# Mutating a minibinder against UPF0102 protein Ga0123462_0460

The binder covers an exposed β-strand edge on its target, UPF0102 protein Ga0123462_0460 from Pseudomonadota, along with a neighbouring helix and a loop. The strand offers backbone hydrogen bonds, the helix presents arginines and a tyrosine, and the loop exposes leucines. The 64-residue minibinder pairs its fourth strand with the target's edge.

Target sequence: MSTAQGRCGEDAAARYLARRGYKILDRNVRIGRGELDIVAGSESLLLFVEVKAHKTRESGLLAVDEDKCTRLYSAAEAWLVRHPQYSGLQCRFDLMIVTPRIGLPGWVPPHIEHMKDIIN

Starting binder sequence: EPSLEEIVRAIAERYELEILEMDATPESVRVVFRAPFLPPSMRYRMFFFRDDGYYVLEIEKLPA

All structures and changes in binding here are computed, not measured. Mutations are always in the binder, and target residues are labelled as such. Each variant is built on the best design so far and compared with it.

## F33L + K61S

F33, in strand 2, rests against target L61, while K61, in strand 4, only grazes target N120. The variant is predicted to bind less strongly than the starting design and is dropped. Its position on the target is too uncertain to assign contacts. The smaller leucine may cover target L61 less well, but the loss of the lysine could also matter.

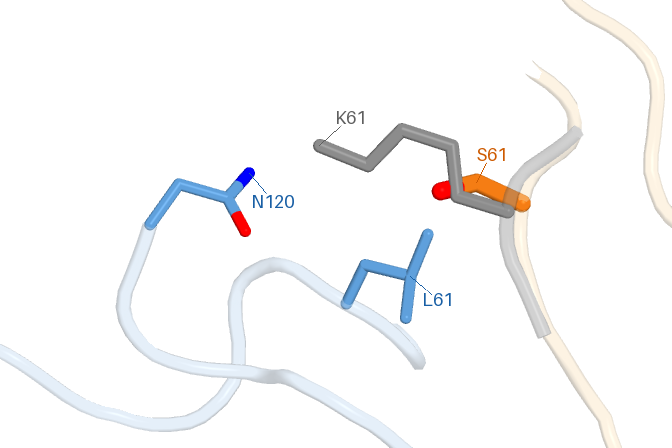
K61S with target L61 and N120, showing the old side chain in gray, the new one in orange and target residues in blue. Here and below, any dashes link polar atoms that lie close in one sampled model; a bond that most other predictions lack is treated as absent in the text.

## M46L + F47A

M46 and F47 sit in strand 3, and neither has a lasting contact with the target. The modelled grip neither tightens nor loosens, and the starting design stays. The new residues also lie clear of the target, although binder Y54 picks up packing against target V98. The original side chains seem to contribute little to the interface.

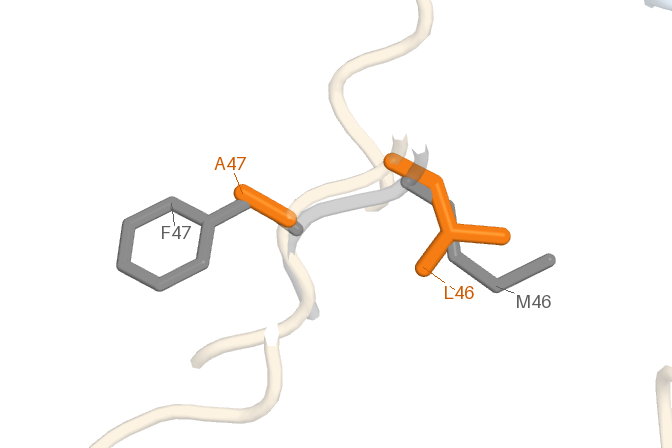
M46L + F47A, with no target residue near enough to draw.

## Y55F + E60N

In strand 4, Y55 lies against target V108 and H111 and pairs its backbone with target I112, while E60 leans on target K116. Predicted binding holds, and the mutations are not adopted. F55 keeps the contacts with target H111 and I112, loses target V108 and adds backbone bonding to target P110. N60 still meets target K116. Both the hydroxyl at 55 and the charge at 60 appear dispensable.

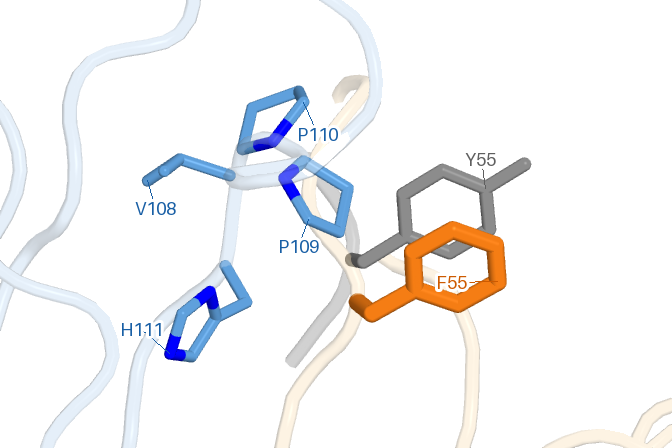
Y55F with target V108, P109, P110 and H111.

## V56W + I59K

V56 touches target Y16. Further along strand 4, I59 nestles among target L61, E113 and M115 and forms backbone hydrogen bonds with target H114 and K116. Computed target engagement is greatly reduced, and the pair is discarded. No reliable complex emerges. Tryptophan may be too bulky beside target Y16, and lysine would put a charge in a partly hydrophobic site, so either could disturb the strand pairing.

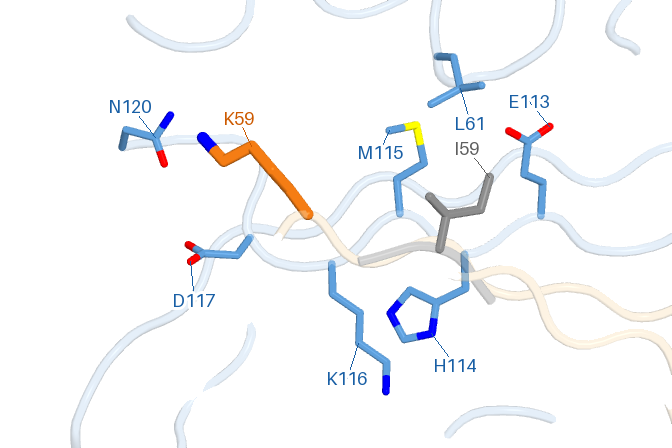
I59K laid onto the earlier design's pose, with nearby target residues including L61, E113 and M115.

## D51S + E58N

D51, in strand 3, forms a salt bridge with target R19. E58, in strand 4, bridges to target R20 and K116 and hydrogen-bonds to target Y16. The variant is predicted to bind far less strongly than the best design so far and is set aside. Its placement is unresolved, but two neutral side chains plausibly leave this basic patch short of complementary charge.

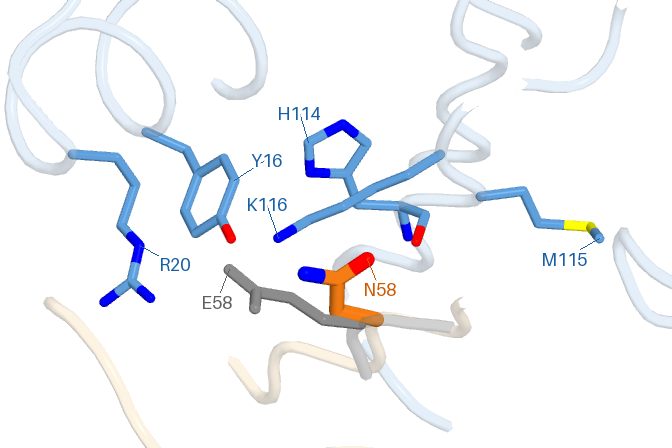
E58N overlaid on the earlier design's pose, near target Y16, R20 and K116.

## Y55R + K61Y

These strand 4 mutations replace the Y55 ring, which meets target V108 and H111, and K61, which brushes target N120. The modelled grip loosens sharply, so neither is kept. The new contacts cannot be read with confidence. Phenylalanine is tolerated at 55, which suggests that arginine is a poor substitute for the ring, though K61Y may share the responsibility.

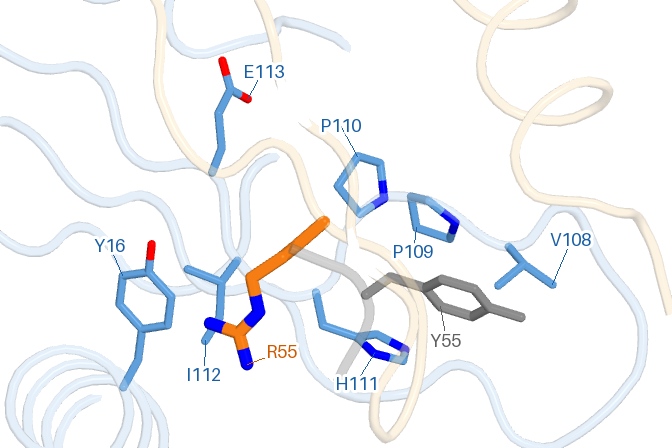
Y55R laid onto the earlier design's pose, with target Y16 and the target stretch from V108 to E113.

## D52G + E58N

D52, in the loop before strand 4, lies against target R19, and E58 engages target Y16, R20 and K116. Predicted binding worsens greatly, and the variant is dropped. It has no dependable bound arrangement. A second large loss involving E58N points toward the glutamate's salt bridges, although glycine also removes an acid and may loosen the loop.

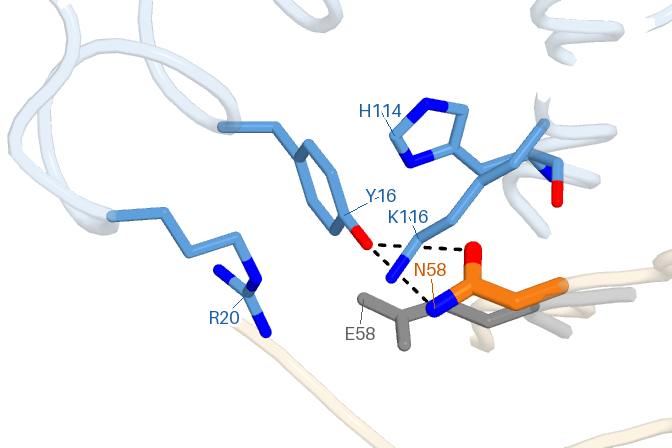
E58N with target Y16, R20, H114 and K116.

## F48N + K61T

F48, in strand 3, makes no consistent target contact, and K61 just reaches target N120. Computed engagement falls far below that of the best design so far, which stays in place. The variant cannot be placed reliably, and the old contacts do not explain so large a loss. One possibility is that F48 supports the binder's own fold.

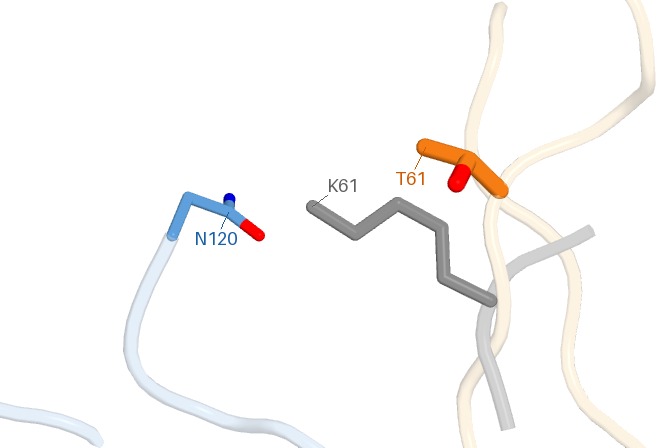
K61T overlaid on the earlier design's pose, beside target N120.

## L17F + V56M

L17, in a loop, skims target L61, while V56 sits against target Y16. The variant is expected to bind less strongly and is not retained. Its binding geometry is uncertain. As with V56W, a larger residue replaces a compact, strand-favouring valine, which may crowd the site, but L17F cannot be ruled out as the cause.

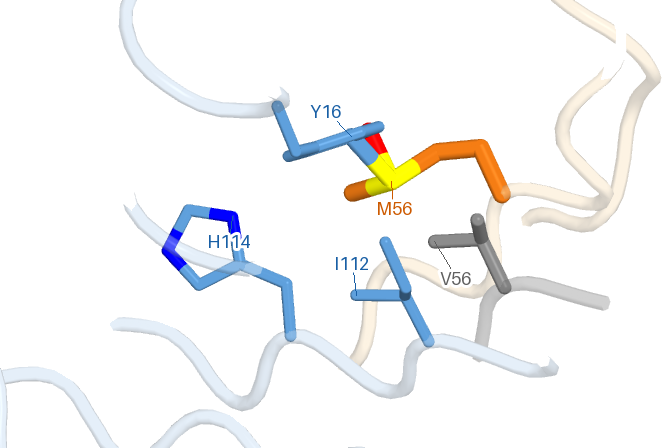
V56M with target Y16, I112 and H114.

## V31I + Y54F

V31, in strand 2, has no regular partner on the target. Y54, in strand 4, contacts target A12, H111 and I112 and hydrogen-bonds to target R15. The modelled grip is about the same, and the starting design remains. I31 stays off the interface. F54 keeps target A12 and I112 but loses the hydrogen bond and target H111, suggesting that the ring matters more than the hydroxyl.

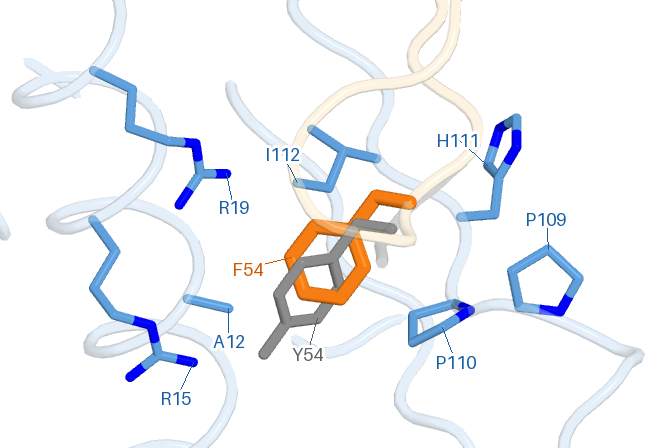
Y54F with surrounding target residues including A12, R15, H111 and I112.

## A10I + R14V

Both positions lie in helix 1, where A10 has no persistent target contact and R14 grazes target W107. Predicted binding holds, and the pair is not carried forward. Neither new residue settles against the target. Elsewhere, binder F49 gains packing with target Y16, and binder Y15 loses its hydrogen bond to the backbone of target R57. Positions 10 and 14 appear peripheral.

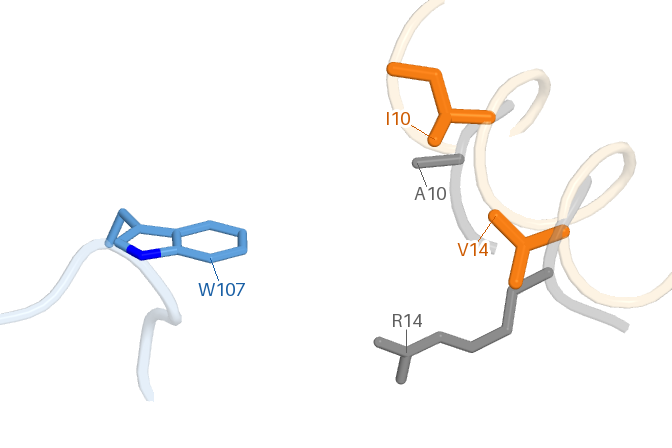
A10I + R14V with target W107.

## L57R + E58Y

L57 pairs its backbone with target I112 and H114 and rests on target E113. Its neighbour E58 bonds to target Y16, R20 and K116. Computed engagement is much reduced, and both mutations are discarded. No trustworthy pose is found. Tyrosine cannot replace the glutamate's salt bridges, and any attraction between R57 and target E113 seems insufficient to compensate.

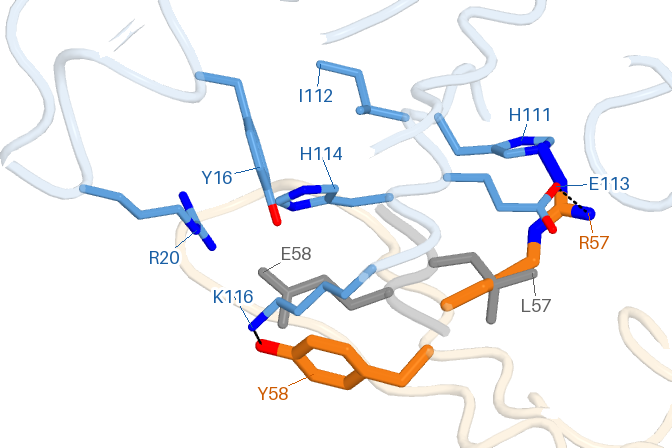
L57R + E58Y with nearby target residues including Y16, R20, E113 and K116.

## Y54T + E58L

This pair removes the Y54 ring from target A12, H111 and I112 and the E58 carboxylate from target Y16, R20 and K116. The variant is predicted to bind far less strongly and is dropped. Its contacts are undetermined. Threonine probably fills too little of the ring's space, and leucine offers the basic patch neither charge nor side-chain hydrogen bonding.

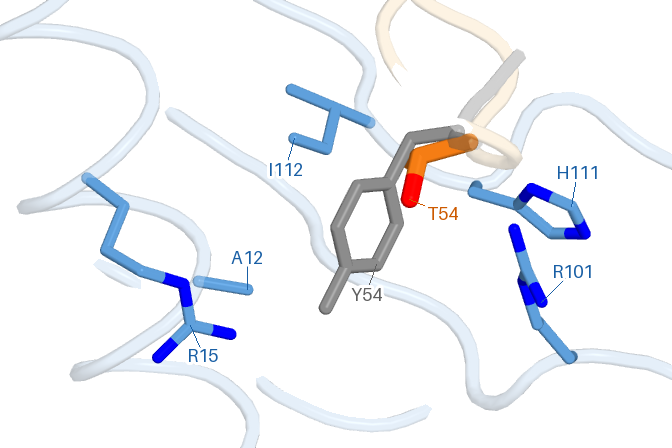
Y54T laid onto the earlier design's pose, with target A12, R15, R101, H111 and I112.

## I7R + F37Y

I7, in helix 1, has no stable target contact, while F37, in a loop, lies against target L61 and L62. The modelled grip tightens, and this variant becomes the best design so far.

R7 lightly touches target V108, and Y37 only brushes target G60 and L61. Binder Y15 now packs against target G60 and L61, and binder L17 against target L61. The Y15 hydrogen bond to target R57 and the Y54 contact with target A12 are lost. The gain may come from repacking around the target loop, and neither mutation can be credited alone.

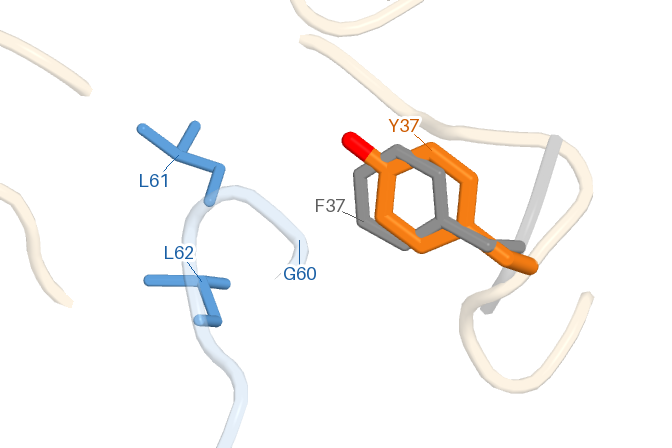
F37Y with target G60, L61 and L62.

## F48Q + Y54E

In the design carrying I7R + F37Y, F48 meets target P110, and Y54 meets target H111 and I112. Predicted binding worsens markedly, so the pair is rejected. The complex is too uncertain to describe. Replacing both rings with polar side chains probably costs hydrophobic packing, consistent with the predicted losses for variants containing F48N or Y54T and the tolerance of Y54F.

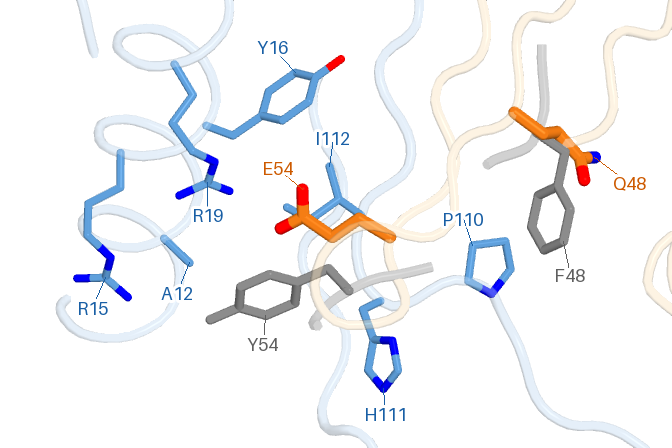
F48Q + Y54E overlaid on the earlier design's pose, with target residues including R15, P110, H111 and I112.

## Y15R + E16R

Binder Y15, in helix 1, covers target G60 and L61, and E16, in the following loop, has no sustained target contact. Computed engagement is greatly improved, and both mutations join the best design so far.

Binder R15 forms a salt bridge with target E113, despite lying near the like charge of target K55. R16 has no steady partner. Binder L38 and Y44 take over from L17 against target L61, and binder D52 gains a salt bridge with target R15, while binder I11 and R14 lose their packing with target W107. The new charge pairs are a likely source of the gain, although E16R may contribute indirectly.

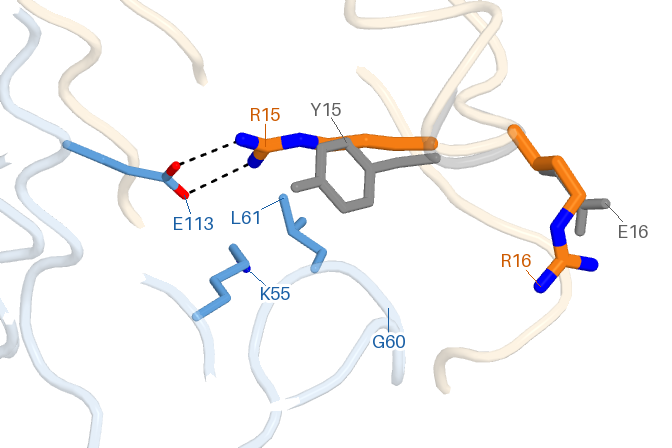
Y15R + E16R with target K55, G60, L61 and E113.

## L57I + A64Q

L57 bonds through its backbone to target I112 and H114 and touches target E113. A64, at the C terminus, makes no lasting target contact. The variant is predicted to bind more strongly and becomes the best design so far. I57 has the same partners as leucine, and Q64 remains free, so the contacts do not explain the gain. The β-branched isoleucine may help hold the pairing strand extended.

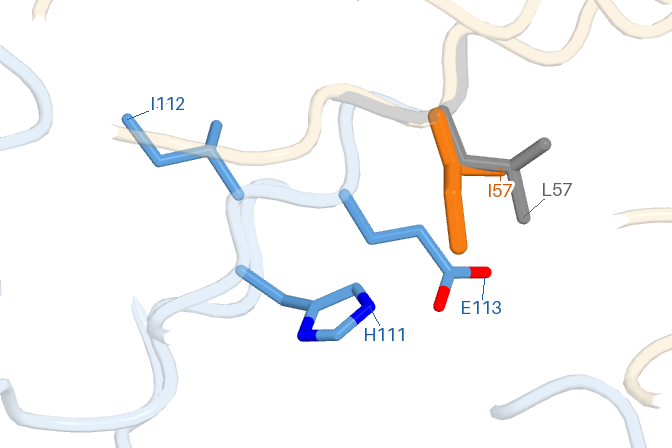
L57I with target H111, I112 and E113.

## R15Y + Y55W

Binder R15 lies against target S59 and G60 and bridges to target E113. Binder Y55 rests on target P109 and H111 and pairs its backbone with target P110 and I112. The modelled grip loosens greatly, and the variant is not kept.

The restored Y15 hydrogen-bonds to target K55 and touches target L61, but the bridge to target E113 is gone, as is that between binder D52 and target R15. W55 retains only its backbone bonding to target I112. Added packing by binder L17, L38 and Y44 on the target loop's leucines apparently fails to compensate. This fits a role for arginine at binder position 15, though the lost packing at 55 could also contribute.

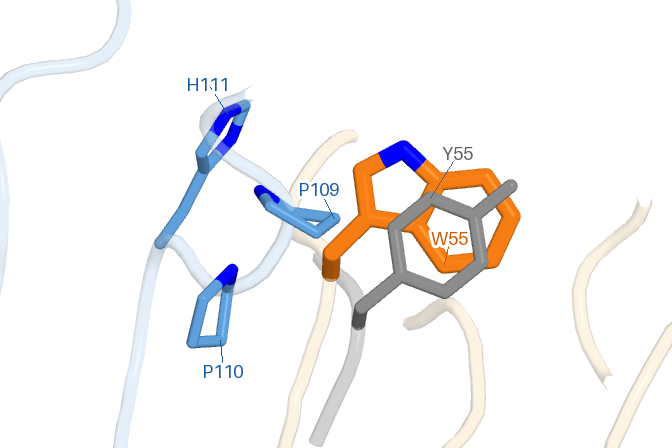
Y55W with target P109, P110 and H111.

## The resulting design

The best design overall carries I7R + Y15R + E16R + F37Y + L57I + A64Q. It is predicted to bind far better than the starting design, and its interface is modelled with confidence.

Final binder sequence: EPSLEERVRAIAERRRLEILEMDATPESVRVVFRAPYLPPSMRYRMFFFRDDGYYVIEIEKLPQ

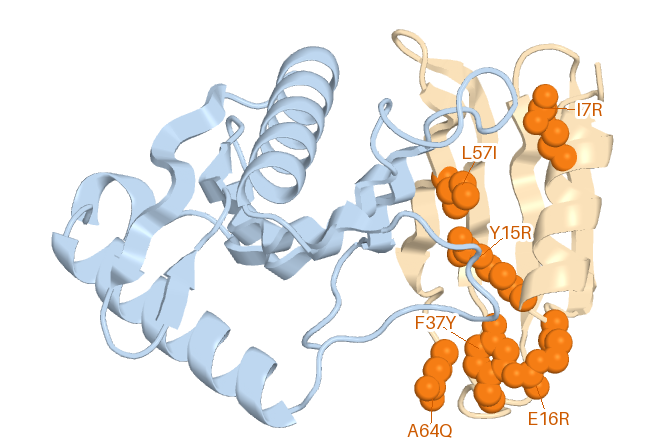
The whole final complex, with the target in pale blue, the binder in pale orange and side chains that differ from the start as orange spheres.

## What this target wants from a binder

The predictions favour a strand, binder positions 55 to 59, whose backbone pairs with target P110, I112, H114 and K116. Because the mutations come in pairs, individual side-chain preferences are inferences. Tyrosine or phenylalanine suits 54 and 55, and β-branched hydrophobic residues suit 56, 57 and 59.

Around that strand, the predictions favour complementary charges: binder E58 facing target R20 and K116, binder D51 facing target R19, binder D52 facing target R15, and binder R15 facing target E113. Aromatic or aliphatic side chains at binder 33, 37 and 38 cover target G60 and L61, while binder F49 lies against target R20.

The clearest change to avoid is removing the acid at 58, since every variant that does so has far weaker predicted binding. The predictions also disfavour variants with small or polar replacements for the rings at 48 and 54, arginine or tryptophan at 55, larger residues at 56, or positive charge at 57 or 59. Binder K61, which hydrogen-bonds to target N120 in the final model, deserves caution too, as every variant replacing it is predicted to bind less well.